The target was an acyltransferase from Verrucomicrobiota, possibly a single domain of it: MSNVKADRHVKGDWWPHPIPPNVKFGEGFYCESAQIFRHLRSTKRRAVVIGDHVSCYAGCSFSVGENGQCTIGDFTLLNGALIMAEDKIDGRR

The starting antibody Fv, numbered sequentially along each chain, was: VH: EVQLQQSGAELVRPGALVKLSCKASGFTITNFIIHWVKQRPEQGLELIGWILALKGYAIYDPKFQDKASITADTSSNTAYLQLSSLTSEDTAVYYCARDDNVTLDYWGQGTTLTVSS VL: DIKMTQSPSSMSASLGESVTITCKASRDIEGDLSWYQQKPWKSPKTLIYYGKNLKDGVPSRFSGSGSGQDYSLTISSLESDDTATYYCLQDYGELSTFGSGTKLELK

All structures and binding effects were computed, not measured.

The first round tried heavy-chain K55L, in CDR-H2, where the lysine touched the target's Thr43 and hydrogen-bonded to its Leu40 backbone. The mutation was predicted to be harmless, and the baseline stood. Leucine kept only the Thr43 contact, so the hydrogen bond seemed dispensable.

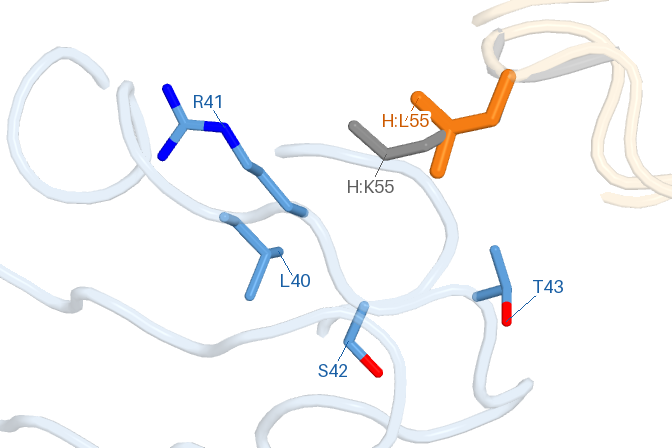
Heavy-chain K55L near Leu40 to Thr43, with the old side chain gray, the new one orange and target residues blue. These views use one predicted model apiece and draw its polar contacts as dashes; the text counts only contacts that most of the models share.

Round two paired heavy-chain F32Y with light-chain D32E. The phenylalanine, in CDR-H1, lay against the target's Arg8, while the aspartate, in CDR-L1, formed salt bridges with its Lys24 and Arg46. Predicted binding was weaker, and the pair was dropped. Both replacements kept those contacts, but heavy-chain Asn31 lost its hydrogen bond to the target's Asp7 backbone, hinting that CDR-H1 had shifted.

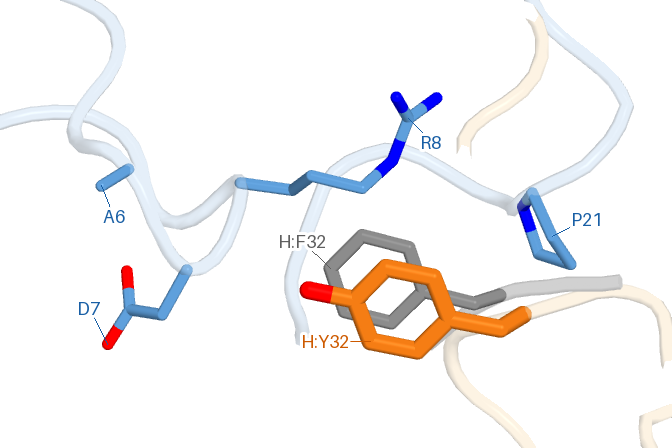
Heavy-chain F32Y beside the target's Asp7 and Arg8.

Round three combined heavy-chain Y57H with light-chain D32E+N53D. Tyr57 touched the target's Thr43, Asp32 bridged its Lys24 and Arg46, and Asn53 had no lasting contact. The set was predicted to improve binding and became the baseline. The new residues kept the same partners, and light-chain Asp91 gained a backbone hydrogen bond to the target's Arg45. Extra negative charge may have suited this basic surface, but no single mutation could be credited.

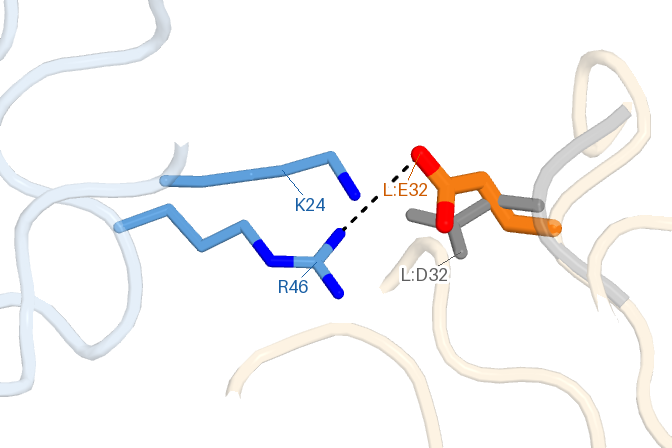
Light-chain D32E with the target's Lys24 and Arg46.

Next came heavy-chain N31D, where the asparagine hydrogen-bonded to the target's Asp7 backbone and rested against its Pro18. This was predicted to be harmful and was discarded. Aspartate kept only the Pro18 contact, and its negative charge was probably unwelcome so near Asp7.

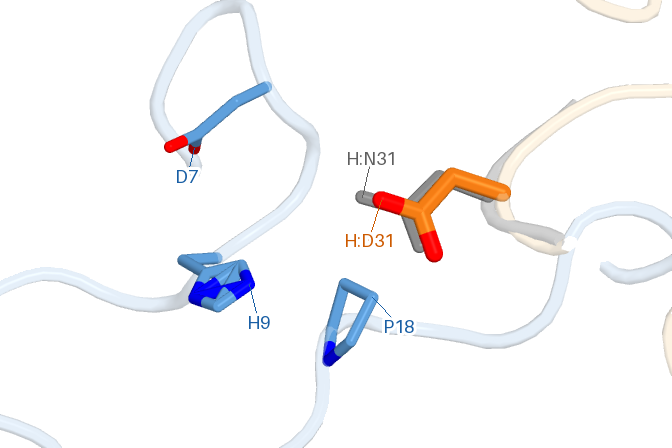
Heavy-chain N31D among the target's Asp7, His9 and Pro18.

Round five tested heavy-chain F32Y alone, again replacing the ring beside the target's Arg8. It was predicted to impair binding and was set aside. Tyrosine still met Arg8, but the neighboring Asn31 once more lost its bond to the target's Asp7. The added hydroxyl perhaps disturbed the loop's fit, which could also explain round two.

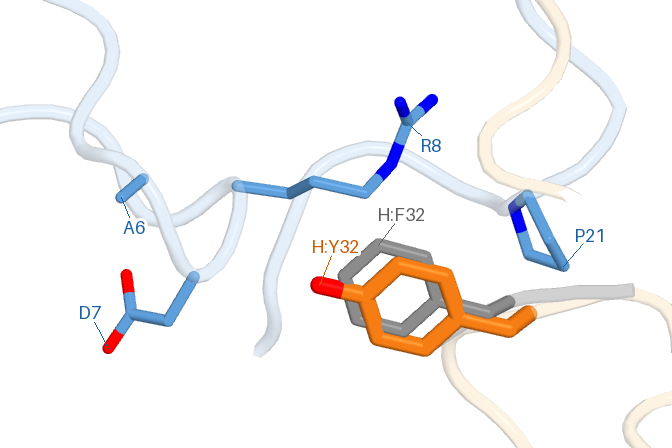
Heavy-chain F32Y near the target's Ala6, Asp7, Arg8 and Pro21.

In round six, heavy-chain D99E lengthened a CDR-H3 acid that formed a salt bridge with the target's Arg45. Predicted binding was stronger, so this became the baseline. Glutamate bridged both Arg45 and Lys24, and heavy-chain Asp100 now paired with the target's Arg8. Heavy-chain Asn101 gave up contacts with the target's Pro21, Lys24 and Arg46 and bonded to its Phe25 backbone. The longer reach probably let the loop settle better among the positive charges.

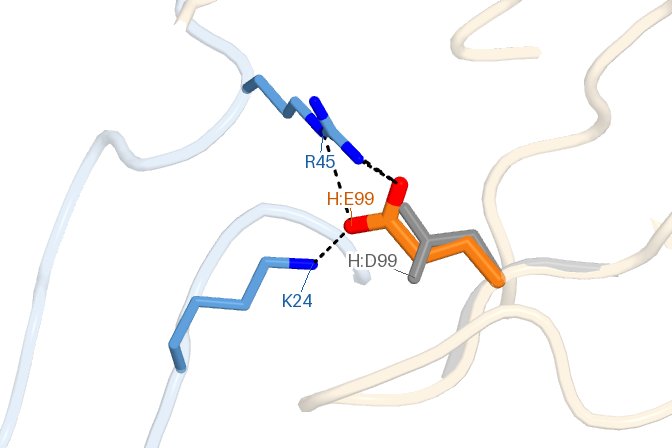
Heavy-chain D99E with the target's Lys24 and Arg45.

Round seven tried heavy-chain N31T, replacing the asparagine that contacted the target's Asp7 backbone and Pro18. Predicted binding was about the same, and the baseline stayed. Threonine lost the hydrogen bond but touched both Pro18 and Arg8, which may have compensated.

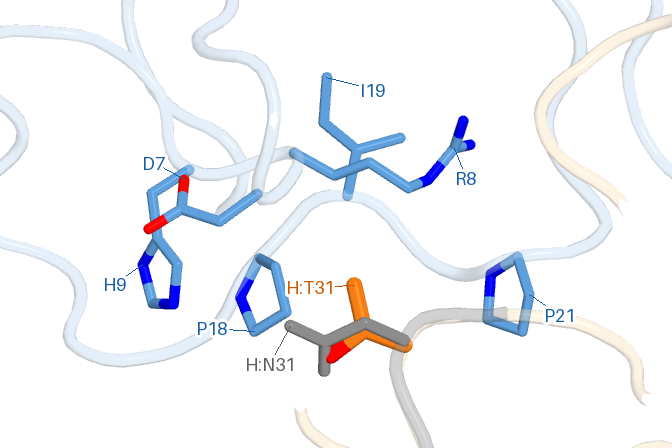
Heavy-chain N31T near the target's Asp7, Arg8 and Pro18.

Round eight put heavy-chain N31V at that same spot against Asp7 and Pro18. It was predicted to be harmless, without displacing the baseline. Valine made the same contacts as threonine. A small uncharged residue apparently sufficed, suggesting that aspartate had suffered from more than a missing hydrogen bond.

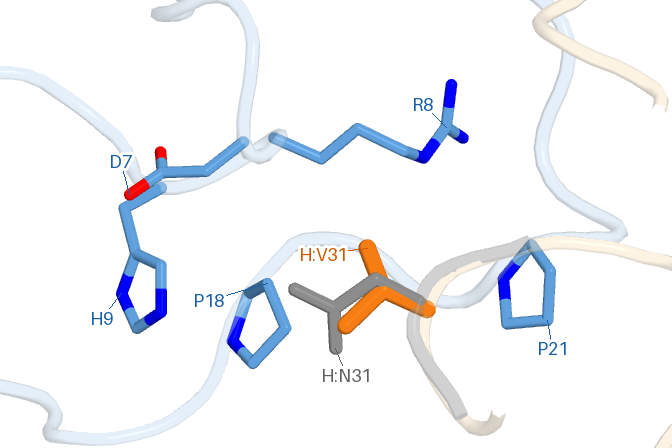
Heavy-chain N31V near the target's Asp7, Arg8 and Pro18.

Round nine moved to CDR-L3 with light-chain D91Y+Y92N. Asp91 formed a salt bridge with the target's Arg45, and Tyr92 grazed its Arg46. The pair left predicted binding essentially unchanged and was not kept. Tyr91 lacked the salt bridge but bonded to Arg46 through its backbone, while Asn92 remained peripheral. Heavy-chain Asp100 also traded the target's Arg8 for a backbone bond to Lys24. Heavy-chain Glu99, still paired with Arg45, may have cushioned the loss.

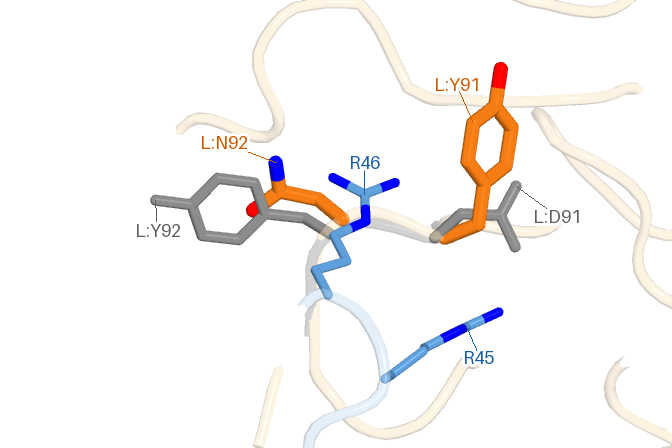
Light-chain D91Y+Y92N beside the target's Arg45 and Arg46.

Round ten combined heavy-chain H35Y+N101G with light-chain Y92R. His35 and Tyr92 only brushed the target's Arg45 and Arg46, respectively, while Asn101 bonded to its Phe25 backbone. Predicted binding was far weaker, and the baseline held. Tyr35 gained a hydrogen bond to Arg45, but Gly101 lost Phe25, and heavy-chain Asp100 released the target's Arg8. Arg92 made a backbone bond to Arg46 while bringing like charges together. A looser CDR-H3 and repulsion were both plausible causes.

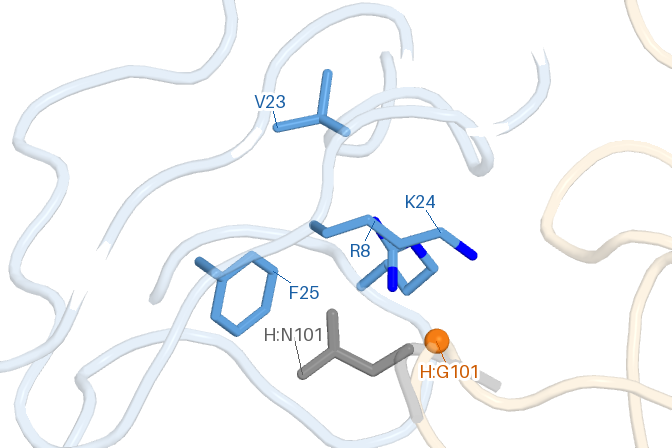
Heavy-chain N101G near the target's Arg8, Lys24 and Phe25.

Round eleven tried heavy-chain N31W+H57T with light-chain S96W. On the target, Asn31 contacted Asp7 and Pro18, His57 touched Thr43, and Ser96 hydrogen-bonded to Arg45. The combination was predicted to be harmful and was dropped. Trp31 spread over Asp7, His9 and Pro18, and Thr57 kept Thr43. Trp96 pressed against Arg45 without the hydrogen bond, and light-chain Asp91 lost its salt bridge there. Bulk may have crowded that polar site, though the mutations were not separated.

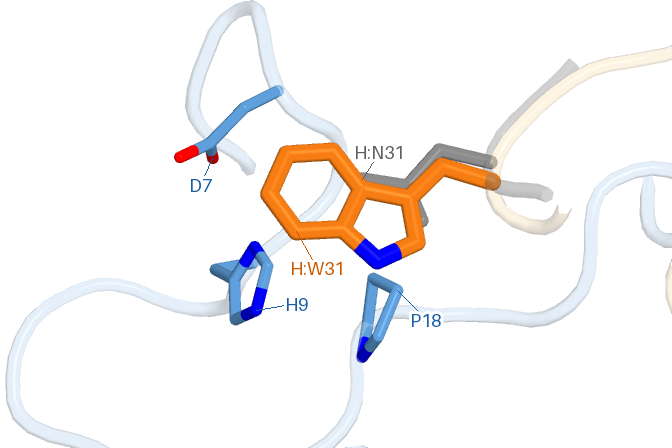
Heavy-chain N31W with the target's Asp7, His9 and Pro18.

Round twelve introduced heavy-chain K55R+V102S. Lys55 contacted the target's Leu40 backbone and Thr43, while Val102, in CDR-H3, had no stable partner. The pair was predicted to be helpful and became the baseline. Arg55 lay along the target's Arg41 and Thr43, and Ser102 touched its Lys24 and hydrogen-bonded to Arg46. Heavy-chain Asn101 nestled against Lys24 and Phe25, although heavy-chain Glu99 lost its bridge to Lys24 and light-chain Glu32 its bridge to Arg46. A closer-fitting CDR-H3 may have outweighed those losses, but either mutation could have contributed.

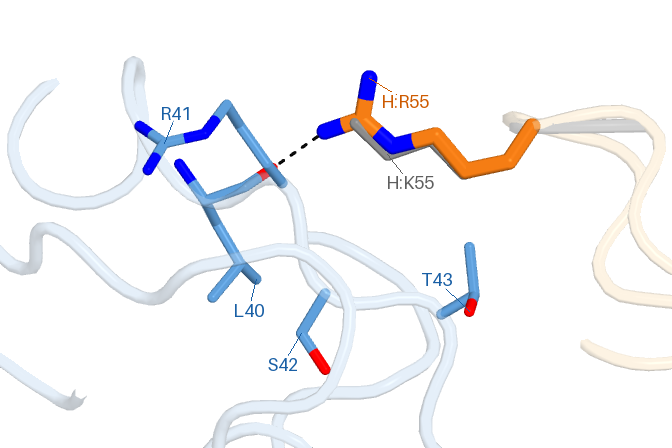
Heavy-chain K55R along the target's Leu40 to Thr43.

In round thirteen, heavy-chain R55M+E99A+S102E replaced the arginine touching the target's Arg41 and Thr43, the glutamate bridging its Arg45, and the serine contacting its Lys24 and Arg46. This was predicted to impair binding and was not adopted. Met55 touched Ser42 and Thr43, and Glu102 bridged Arg46. However, Ala99 made no lasting contact, and light-chain Asp91 also lost its bridge to Arg45. Leaving that arginine without its acidic partners was a likely cost.

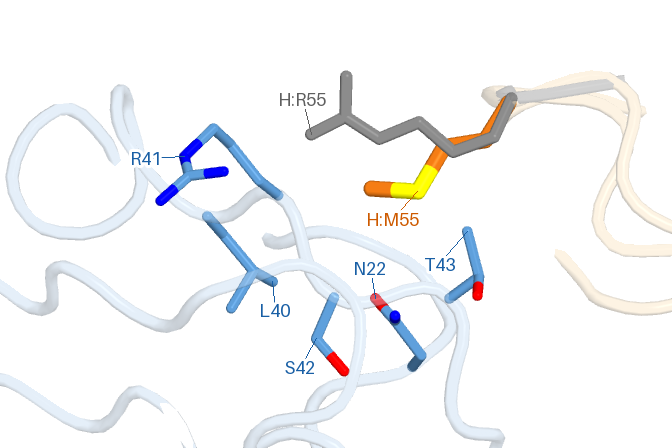
Heavy-chain R55M near the target's Arg41, Ser42 and Thr43.

Round fourteen joined heavy-chain N31I+W50E with light-chain L95D. Asn31 contacted the target's Asp7 and Pro18, Trp50 lay against its Arg45, and Leu95 just skirted that arginine. Predicted binding was much weaker, so the baseline remained. Ile31 touched Arg8 and Pro18, Asp95 stayed marginal, and Glu50 formed a salt bridge with Arg45. Yet heavy-chain Ile33 and Glu99 lost their close packing with Arg45. Arginine often sits well against an aromatic face, and more charge perhaps could not replace the tryptophan.

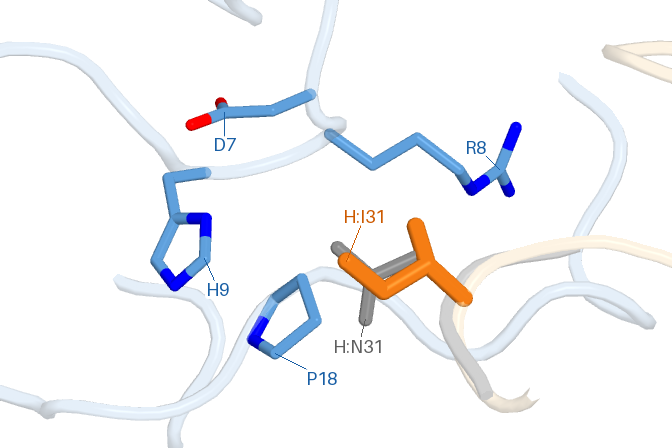
Heavy-chain N31I near the target's Asp7, Arg8 and Pro18.

Round fifteen combined heavy-chain S102E with light-chain Y92Q+E94Y. Ser102 contacted the target's Lys24 and Arg46, and Tyr92 bonded to Arg46 through its backbone. Glu94 lay against Lys44 and Arg45 and hydrogen-bonded to the latter's backbone. The set was predicted to be very harmful and was discarded. Glu102 bridged Arg46 and Gln92 hydrogen-bonded to it, but Tyr94 hardly reached the target, and light-chain Glu32 switched from Lys24 to Arg46. Losing Glu94's hold was a plausible but unisolated cause.

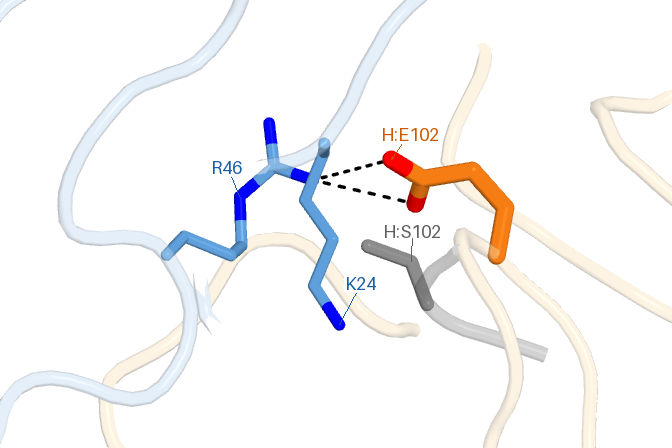
Heavy-chain S102E with the target's Lys24 and Arg46.

The best design was the baseline from round twelve, carrying heavy-chain K55R+Y57H+D99E+V102S and light-chain D32E+N53D. Its interface was modelled with confidence, and its predicted binding was far stronger than at the start.

Its sequence was: VH: EVQLQQSGAELVRPGALVKLSCKASGFTITNFIIHWVKQRPEQGLELIGWILALRGHAIYDPKFQDKASITADTSSNTAYLQLSSLTSEDTAVYYCAREDNSTLDYWGQGTTLTVSS VL: DIKMTQSPSSMSASLGESVTITCKASRDIEGELSWYQQKPWKSPKTLIYYGKDLKDGVPSRFSGSGSGQDYSLTISSLESDDTATYYCLQDYGELSTFGSGTKLELK

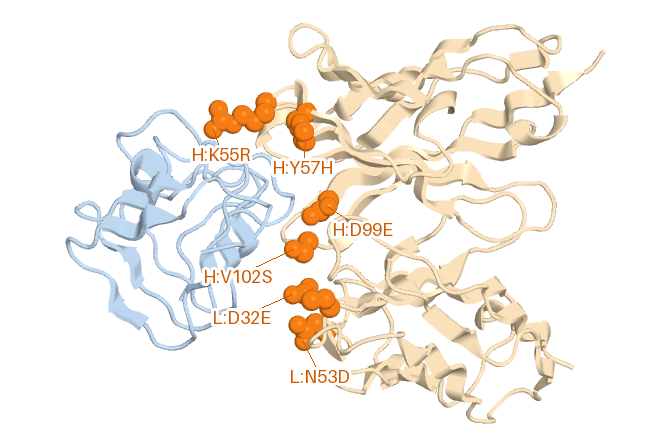
The whole final complex, with the target pale blue, the binder pale orange and side chains that differ from the start as orange spheres.

Overall, the predictions favored well-placed acids against the target's basic residues, supported by close packing. At the center, the target's Arg45 was held by heavy-chain Glu99, Trp50 and Ile33 and light-chain Asp91, Glu94 and Ser96. Glutamate outdid aspartate at heavy-chain 99, while light-chain Asp91 appeared replaceable. The target's Lys24 paired with light-chain Glu32 and its Arg8 with heavy-chain Asp100. Small polar residues at heavy-chain 101 and 102 fitted against the target's Lys24, Phe25 and Arg46. At the edges, heavy-chain 31 accepted small uncharged side chains, and 55 tolerated leucine as well as basic ones.

The predictions argued against aspartate at heavy-chain 31 and tyrosine at heavy-chain 32. Less certainly, since these came only in combinations, they disfavored removing heavy-chain Trp50, Glu99 or Asn101, losing light-chain Glu94, adding bulk at light-chain 96, and placing a positive charge beside the target's Arg46. An extra salt bridge did not guarantee stronger predicted binding when the contacts around Arg45 suffered.